The chemical problem at this site on the CMP/dCMP-type deaminase domain-containing protein from Bacillota is that a binder has to suit several kinds of surface at once. An exposed strand edge offers backbone hydrogen bonds, the helix beside it mixes small nonpolar residues with asparagines, and the surrounding loops carry aromatic and charged side chains. All structures and outcomes described here were predicted, and no binding measurements contributed.

The target sequence: MYVGVCIDTACTLGVCAERNAIFNMITNGEDAIRRVIAVNWKGEAIPPCGACREFMAQLMPEDYRSIEIMMDYEKERVITLGDLTPEWWL

The starting design, a 77-residue minibinder: SREERELAIFTRRTREAVARMRRLMAELPIIEMRPVLVSARRGNRERIVVVMVARVAEPGGPPRREVEIEPRVYPLN

Co-folded model of the target and the binder:
Amino acid sequence: MYVGVCIDTACTLGVCAERNAIFNMITNGEDAIRRVIAVNWKGEAIPPCGACREFMAQLMPEDYRSIEIMMDYEKERVITLGDLTPEWWL
Amino acid sequence: SREERELAIFTRRTREAVARMRRLMAELPIIEMRPVLVSARRGNRERIVVVMVARVAEPGGPPRREVEIEPRVYPLN
Repeated sequence: MYVGVCIDTACTLGVCAERNAIFNMITNGEDAIRRVIAVNWKGEAIPPCGACREFMAQLMPEDYRSIEIMMDYEKERVITLGDLTPEWWL
Repeated sequence: SREERELAIFTRRTREAVARMRRLMAELPIIEMRPVLVSARRGNRERIVVVMVARVAEPGGPPRREVEIEPRVYPLN
């Protein structure tokens, strides 16, 4: 069993599940994110928070706009991180 | 097409992760759980990483701790 350390503060200092998944990807030698989905406890796809959008953008500064974000796994509706960062500083 | 097949595999793995979340929430004192799936490419290979973070109720009160469930890695083929 893998046990992560979590801080009681909400998402300010903690690590979101998205960033945890991406850290696992990097540790295993993967170098390009293609697609992400995050699902809440109700079983609904949710968009990444702003901190996770920033993290993915800085991880892939040349290509982040093409990263796919699945917004509905039943209907297979996909948008891009570029759609979620239309006026990004990078 | 390859892109359609890859999307279908990603969708199927997502459904499986949600089903596992629901079973765990029915069996354990989990108050919140967030499955996340990421597909990534290295050269011609693509893999899906699945991570679940669960917030577990503790006896005697509201302080809660998050437990990371061991990640699973699937080939996208």

The binder began with its first strand paired against target R34 to W41, its helix lying over target I37, M70 and Y73, and its other two strands facing the target helix. Each candidate was made from the best design up to that point, the parent sequence, and compared with it.

Under R64H+E68P+E70D, predicted binding was far worse. Binder E68 had hydrogen-bonded to target N20, whereas the proline only grazed target V5. Positions 64 and 70 lost their faint contacts, and binder V51 and P71 came away from the target helix. Proline lacks the backbone NH used in strand pairing, so it may have disturbed the third strand, though it was not tested alone.

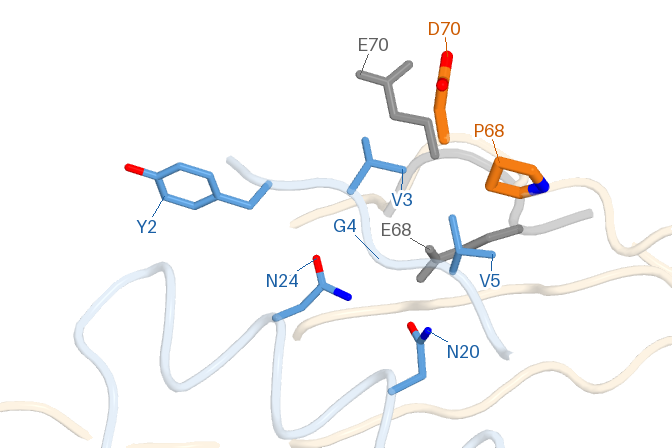
E68P and E70D near target Y2 to V5, N20 and N24, with old side chains gray, new ones orange and target residues blue. The close-ups each come from a single predicted structure, whose polar contacts are dashed; only those that persist from model to model count as bonds in the text.

For modelled binding, F10N+M25V+R42N was very harmful, and no reliable complex emerged. In the parent, binder F10 lay against target R35, V36, I37 and M70, binder M25 against target W41, and binder R42 against target G29 and E30. A small polar asparagine would cover the F10 patch poorly, but any of the three could have contributed.

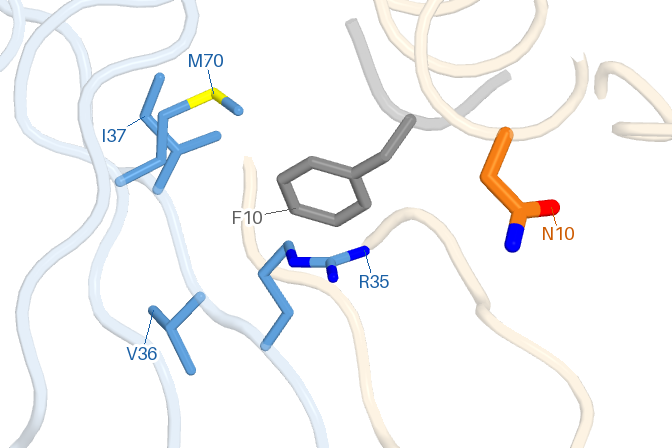
F10N, laid onto the parent's pose, with target R35, V36, I37 and M70.

When V51A was introduced, predicted binding improved, and the candidate became the parent sequence. The valine, on the second strand, had touched target N20 and A21, and the alanine kept only A21. Binder V49 now reached that residue too, while binder V36 lost it, and binder R42 gained a backbone hydrogen bond to target E30. My reading is that a smaller side chain let the sheet settle more comfortably against the target helix.

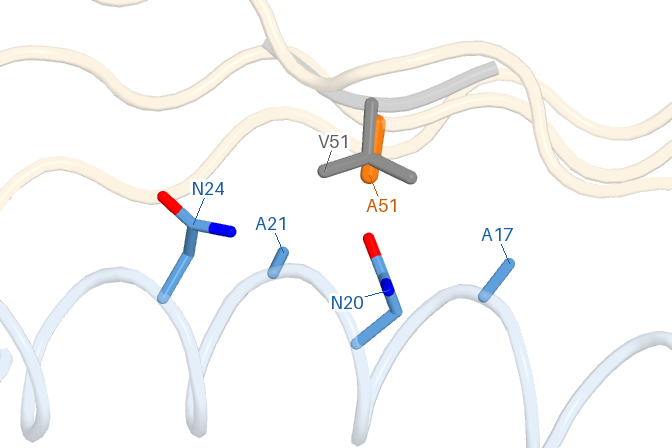
V51A beside target A17, N20, A21 and N24.

One would expect the R34P+R42W+A54V variant to bind much more weakly than its parent, and it could not be placed with confidence. Binder R34 had touched target G14, binder A54 had brushed target L13, and binder R42 had hydrogen-bonded to the target's G29 and E30 loop. A proline within the pairing strand is a plausible culprit, although a bulky tryptophan at that polar loop could also have hurt.

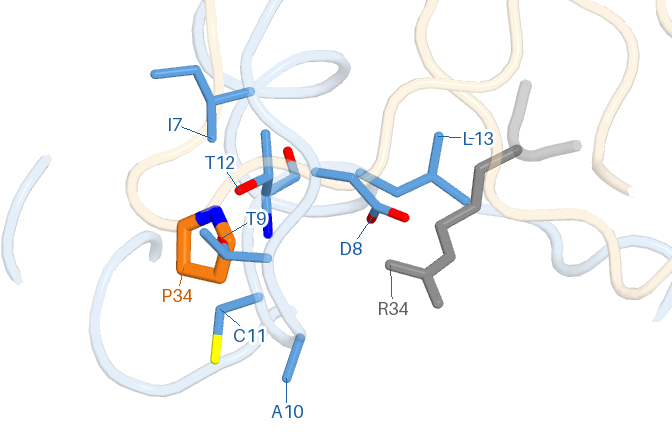
R34P, laid onto the parent's pose, with target I7 to L13.

With P35M+R65E+P71D applied, binding was presumably enhanced, and all three were carried forward. On the third strand, binder P71 had simply rested against target N24, while the aspartate hydrogen-bonded to target N28, whose amide suits a carboxylate partner. Methionine 35 kept the proline's backbone bond and side-chain contact with target V39, and position 65 had no lasting contact either way. Binder R41 lost its backbone bond to target A32. The new polar bond and the removal of two strand prolines are both reasonable explanations.

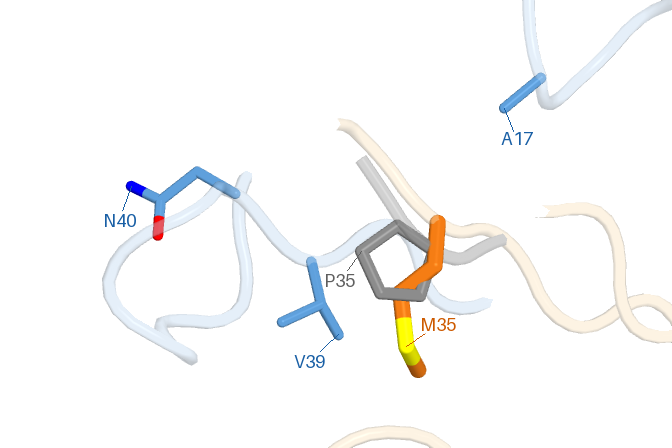
P35M with target A17, V39 and N40.

Relative to the parent sequence, E68F made the modelled interaction neither stronger nor weaker, and it was not kept. Binder E68 had by now lost its bond to target N20, and the phenylalanine found no partner either, so the extra hydrophobic surface apparently had nothing to cover.

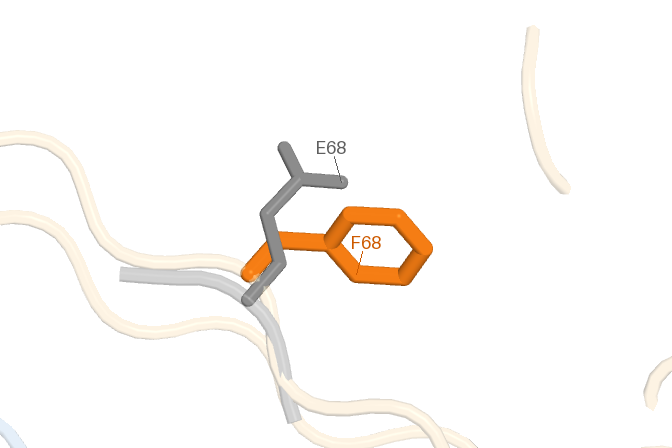
E68F, with no target residue close enough to be drawn.

Under L37H+R47K+E65K, predicted binding was far worse and the pose shifted. Binder L37 had both paired with the backbone of target I37 and leaned on that residue, whereas histidine only skimmed target R35 and V36. Lysine 47 preserved the salt bridge to target E30, and position 65 stayed out of contact. That points toward the polar ring in the middle of the paired strand, without isolating it.

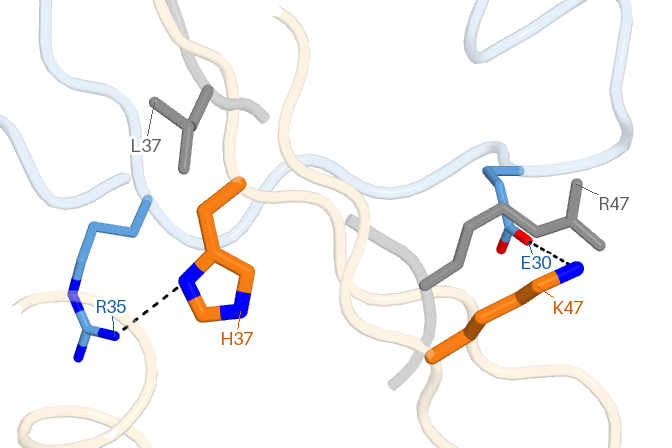
L37H and R47K with target E30 and R35, the old binder laid onto the new pose.

For predicted binding, F10R+V18I+E32Q was severely harmful, leaving no trustworthy pose. Binder V18 had touched target Y73 and binder E32 had no steady partner, and both substitutions were conservative. F10R was the drastic one, since it would put a positive charge on a largely nonpolar patch beside target R35, and I suspect it mattered most.

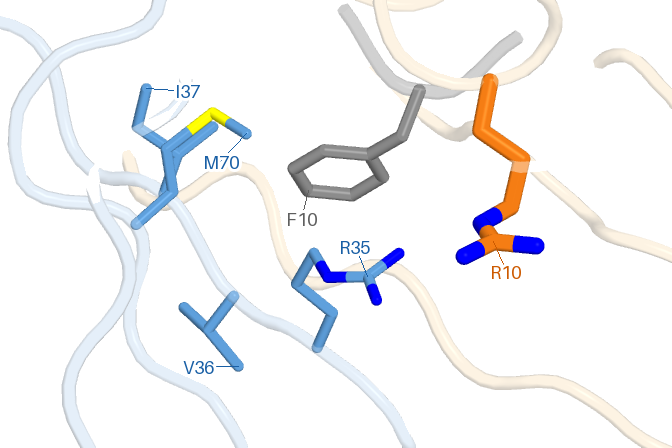
F10R, laid onto the parent's pose, with target R35, V36, I37 and M70.

When M25Q+R34V+R42D was introduced, computed binding held about steady, and the parent was retained. Binder position 25 traded nonpolar contact with target W41 for a hydrogen bond to its backbone, and position 34 moved from target I46 to L13 and G14. Position 42 exchanged a salt bridge with target E30 for a like-charge approach. Either gains offset losses, or these peripheral contacts mattered little. This also makes the loss of R42 a less convincing explanation for the earlier collapses.

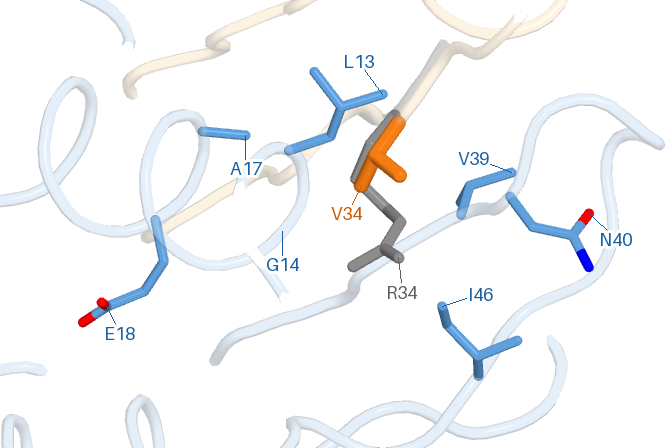
R34V with target L13, G14 and I46 among the surrounding residues.

One would expect the L28R+M35I+V36A variant to bind more tightly, and it became the new parent sequence. Binder A36 still touched target A17 and E18 but gave up the valine's contact with target A38. Isoleucine 35 kept both interactions with target V39, and loop position 28 remained uninvolved. Binder V18 regained target V39, and binder R47 added a hydrogen bond to the backbone of target N28. Less bulk against the target helix may have helped again, as may a strand-favoring isoleucine, but the credit belongs to the set.

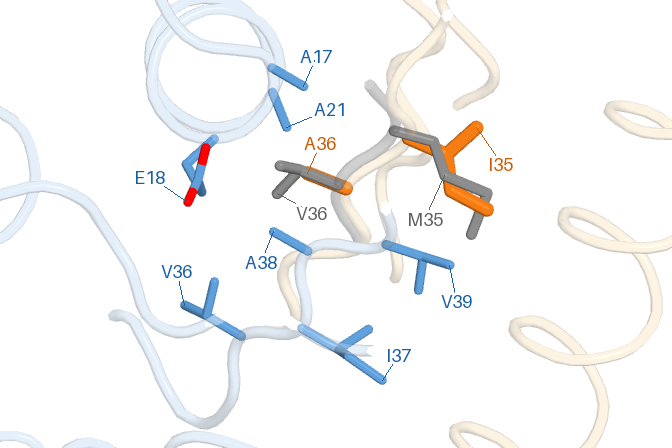
V36A and M35I with target A17, E18, A21 and V36 to V39.

With S39N+V53P+E65K applied, binding was presumably much reduced, and the complex could no longer be modelled confidently. Binder S39 had paired with the backbone of target R34 and R35 and made a further hydrogen bond to the R35 backbone, an arrangement that a longer asparagine might not reproduce. V53P put a proline into the second strand where valine had touched target A17. Position 65 had no contact to lose.

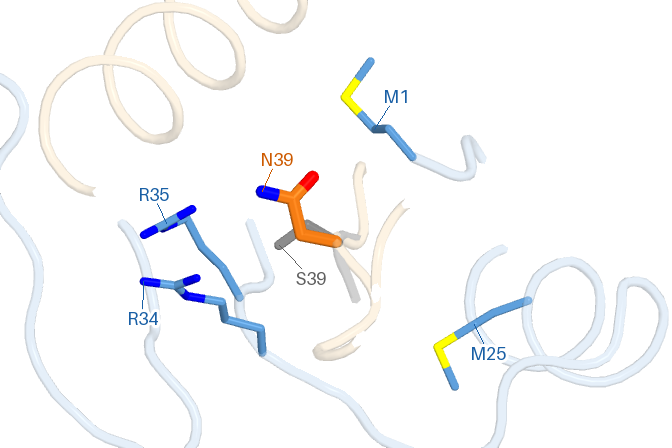
S39N with target M1, M25, R34 and R35.

Relative to the parent sequence, F10Q+E65F+V67T made the predicted interaction far weaker. Glutamine 10 still reached target R35 and M70 but lost target V36 and I37. Threonine 67 kept the contact with target N20, and phenylalanine 65 found new ones with target C6, I7, D8 and L13, which did not rescue the candidate. Every polar replacement of binder F10 had now accompanied a large decline, suggesting that the ring mattered, though none was tested alone.

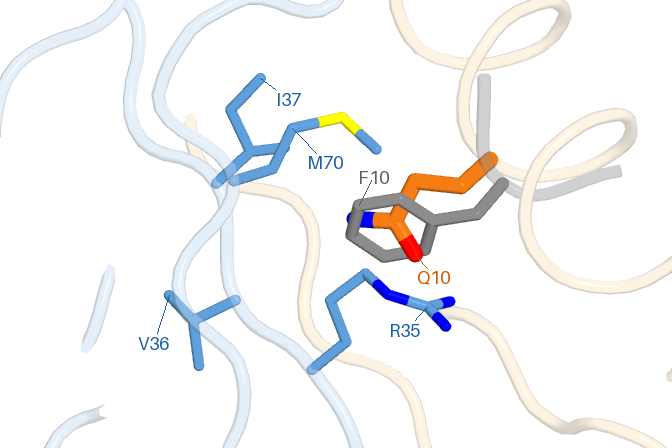
F10Q with target R35, V36, I37 and M70.

Under L7M+E46K+P63I, modelled binding was worse. On the binder helix, methionine 7 added target R35 and M70 to the leucine's contact with target E76, while isoleucine 63 only brushed target C6. Binder E46 had barely met the target, but the lysine brought a positive charge near target R34. That repulsion may have outweighed the added packing.

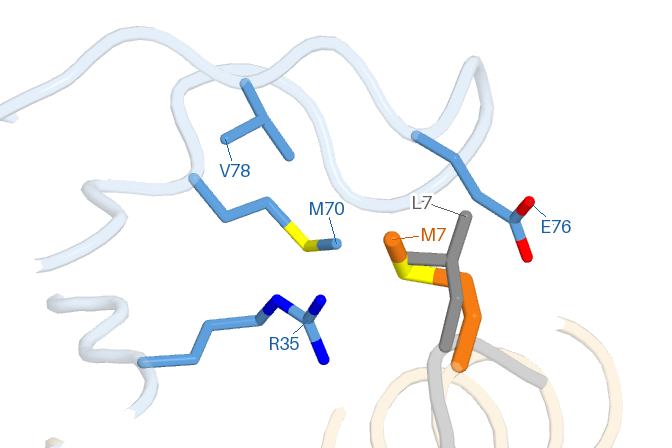
L7M with target R35, M70, E76 and V78.

For predicted binding, R22E was inconsequential, and it was set aside. Binder R22 had only skirted target K42, G43 and Y73, and the glutamate made no lasting contact. Despite the nearby target lysine, this helix position seemed too peripheral for its charge to matter.

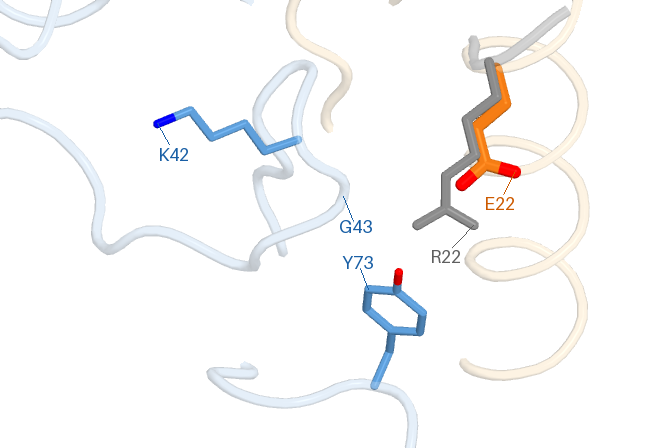
R22E near target K42, G43 and Y73.

When I69A was introduced, computed binding stayed about level, so the parent stood. The isoleucine had touched target N20 and N24, and the alanine kept only N24. Binder R47 also lost its bond to target N28. Nonpolar bulk against these polar amides apparently contributed little.

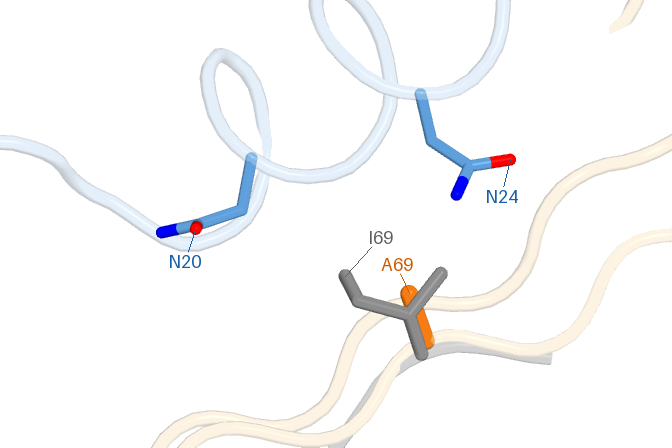
I69A with target N20 and N24.

One would expect the I35V variant to bind about as tightly as its parent, which was again retained. Valine kept the backbone bond to target V39 but lost the side-chain contact, which binder M21 picked up. Every residue tried at position 35 kept that backbone bond, which probably mattered more than side-chain length.

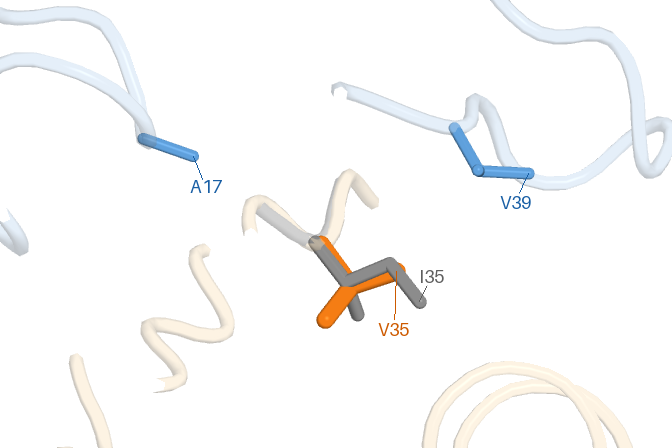
I35V with target A17 and V39.

With M21Q+V38F+V67F applied, binding was presumably reduced. Binder V38 already fitted among target A21, I22, M25, I33 and V36, and phenylalanine extended to target E18 and M56. Phenylalanine 67 added target Y2 to V5 to its N20 contact, and glutamine 21 stayed on target W41 while hydrogen-bonding to the backbone of target N40. However, binder A40 lost target M25 and binder A51 lost target N20, so the larger rings may have propped the sheet away from the helix.

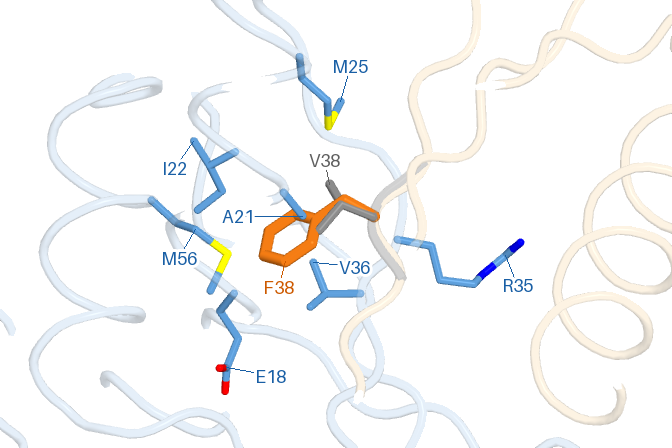
V38F with target E18, A21, I22, M25, V36 and M56.

The best design overall was the L28R+M35I+V36A candidate, which differed from the start by L28R+P35I+V36A+V51A+R65E+P71D. It had a confidently modelled interface and was predicted to bind far better than the starting design.

Its sequence: SREERELAIFTRRTREAVARMRRLMAERPIIEMRIALVSARRGNRERIVVAMVARVAEPGGPPREEVEIEDRVYPLN

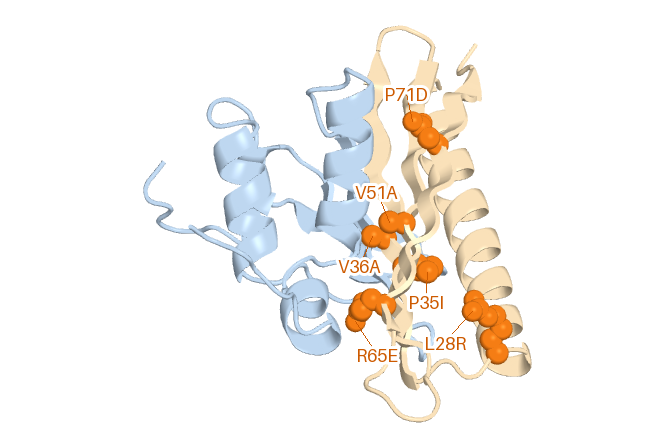
The final complex, with the target pale blue, the binder pale orange and the side chains that differ from the start as orange spheres.

For this target, the predictions favored an intact edge strand, with binder M33, I35, L37 and S39 pairing along target R34 to W41. They favored leucine at binder position 37, a compact valine at 38 and serine at 39, with isoleucine or valine acceptable at 35. On the binder helix, F10 over target I37 and M70 appeared to be the nonpolar anchor, accompanied by T14 and V18 against target Y73. Facing target A17 and A21, small residues were preferred, most clearly alanine at binder position 51 and possibly at 36. The best design's rim had complementary polar pairs, with binder D71 at target N24 and N28, binder R47 at target E30, and binder E6 at target R34.

The things to avoid, inferred mostly from combined substitutions, were new prolines in the strands, polar residues at binder positions 10 and 37, large rings between the sheet and the target helix, and added positive charge near target R34. Binder positions 22, 68 and 69 tolerated the single substitutions tried, and extra contacts alone were no guarantee of better predicted binding.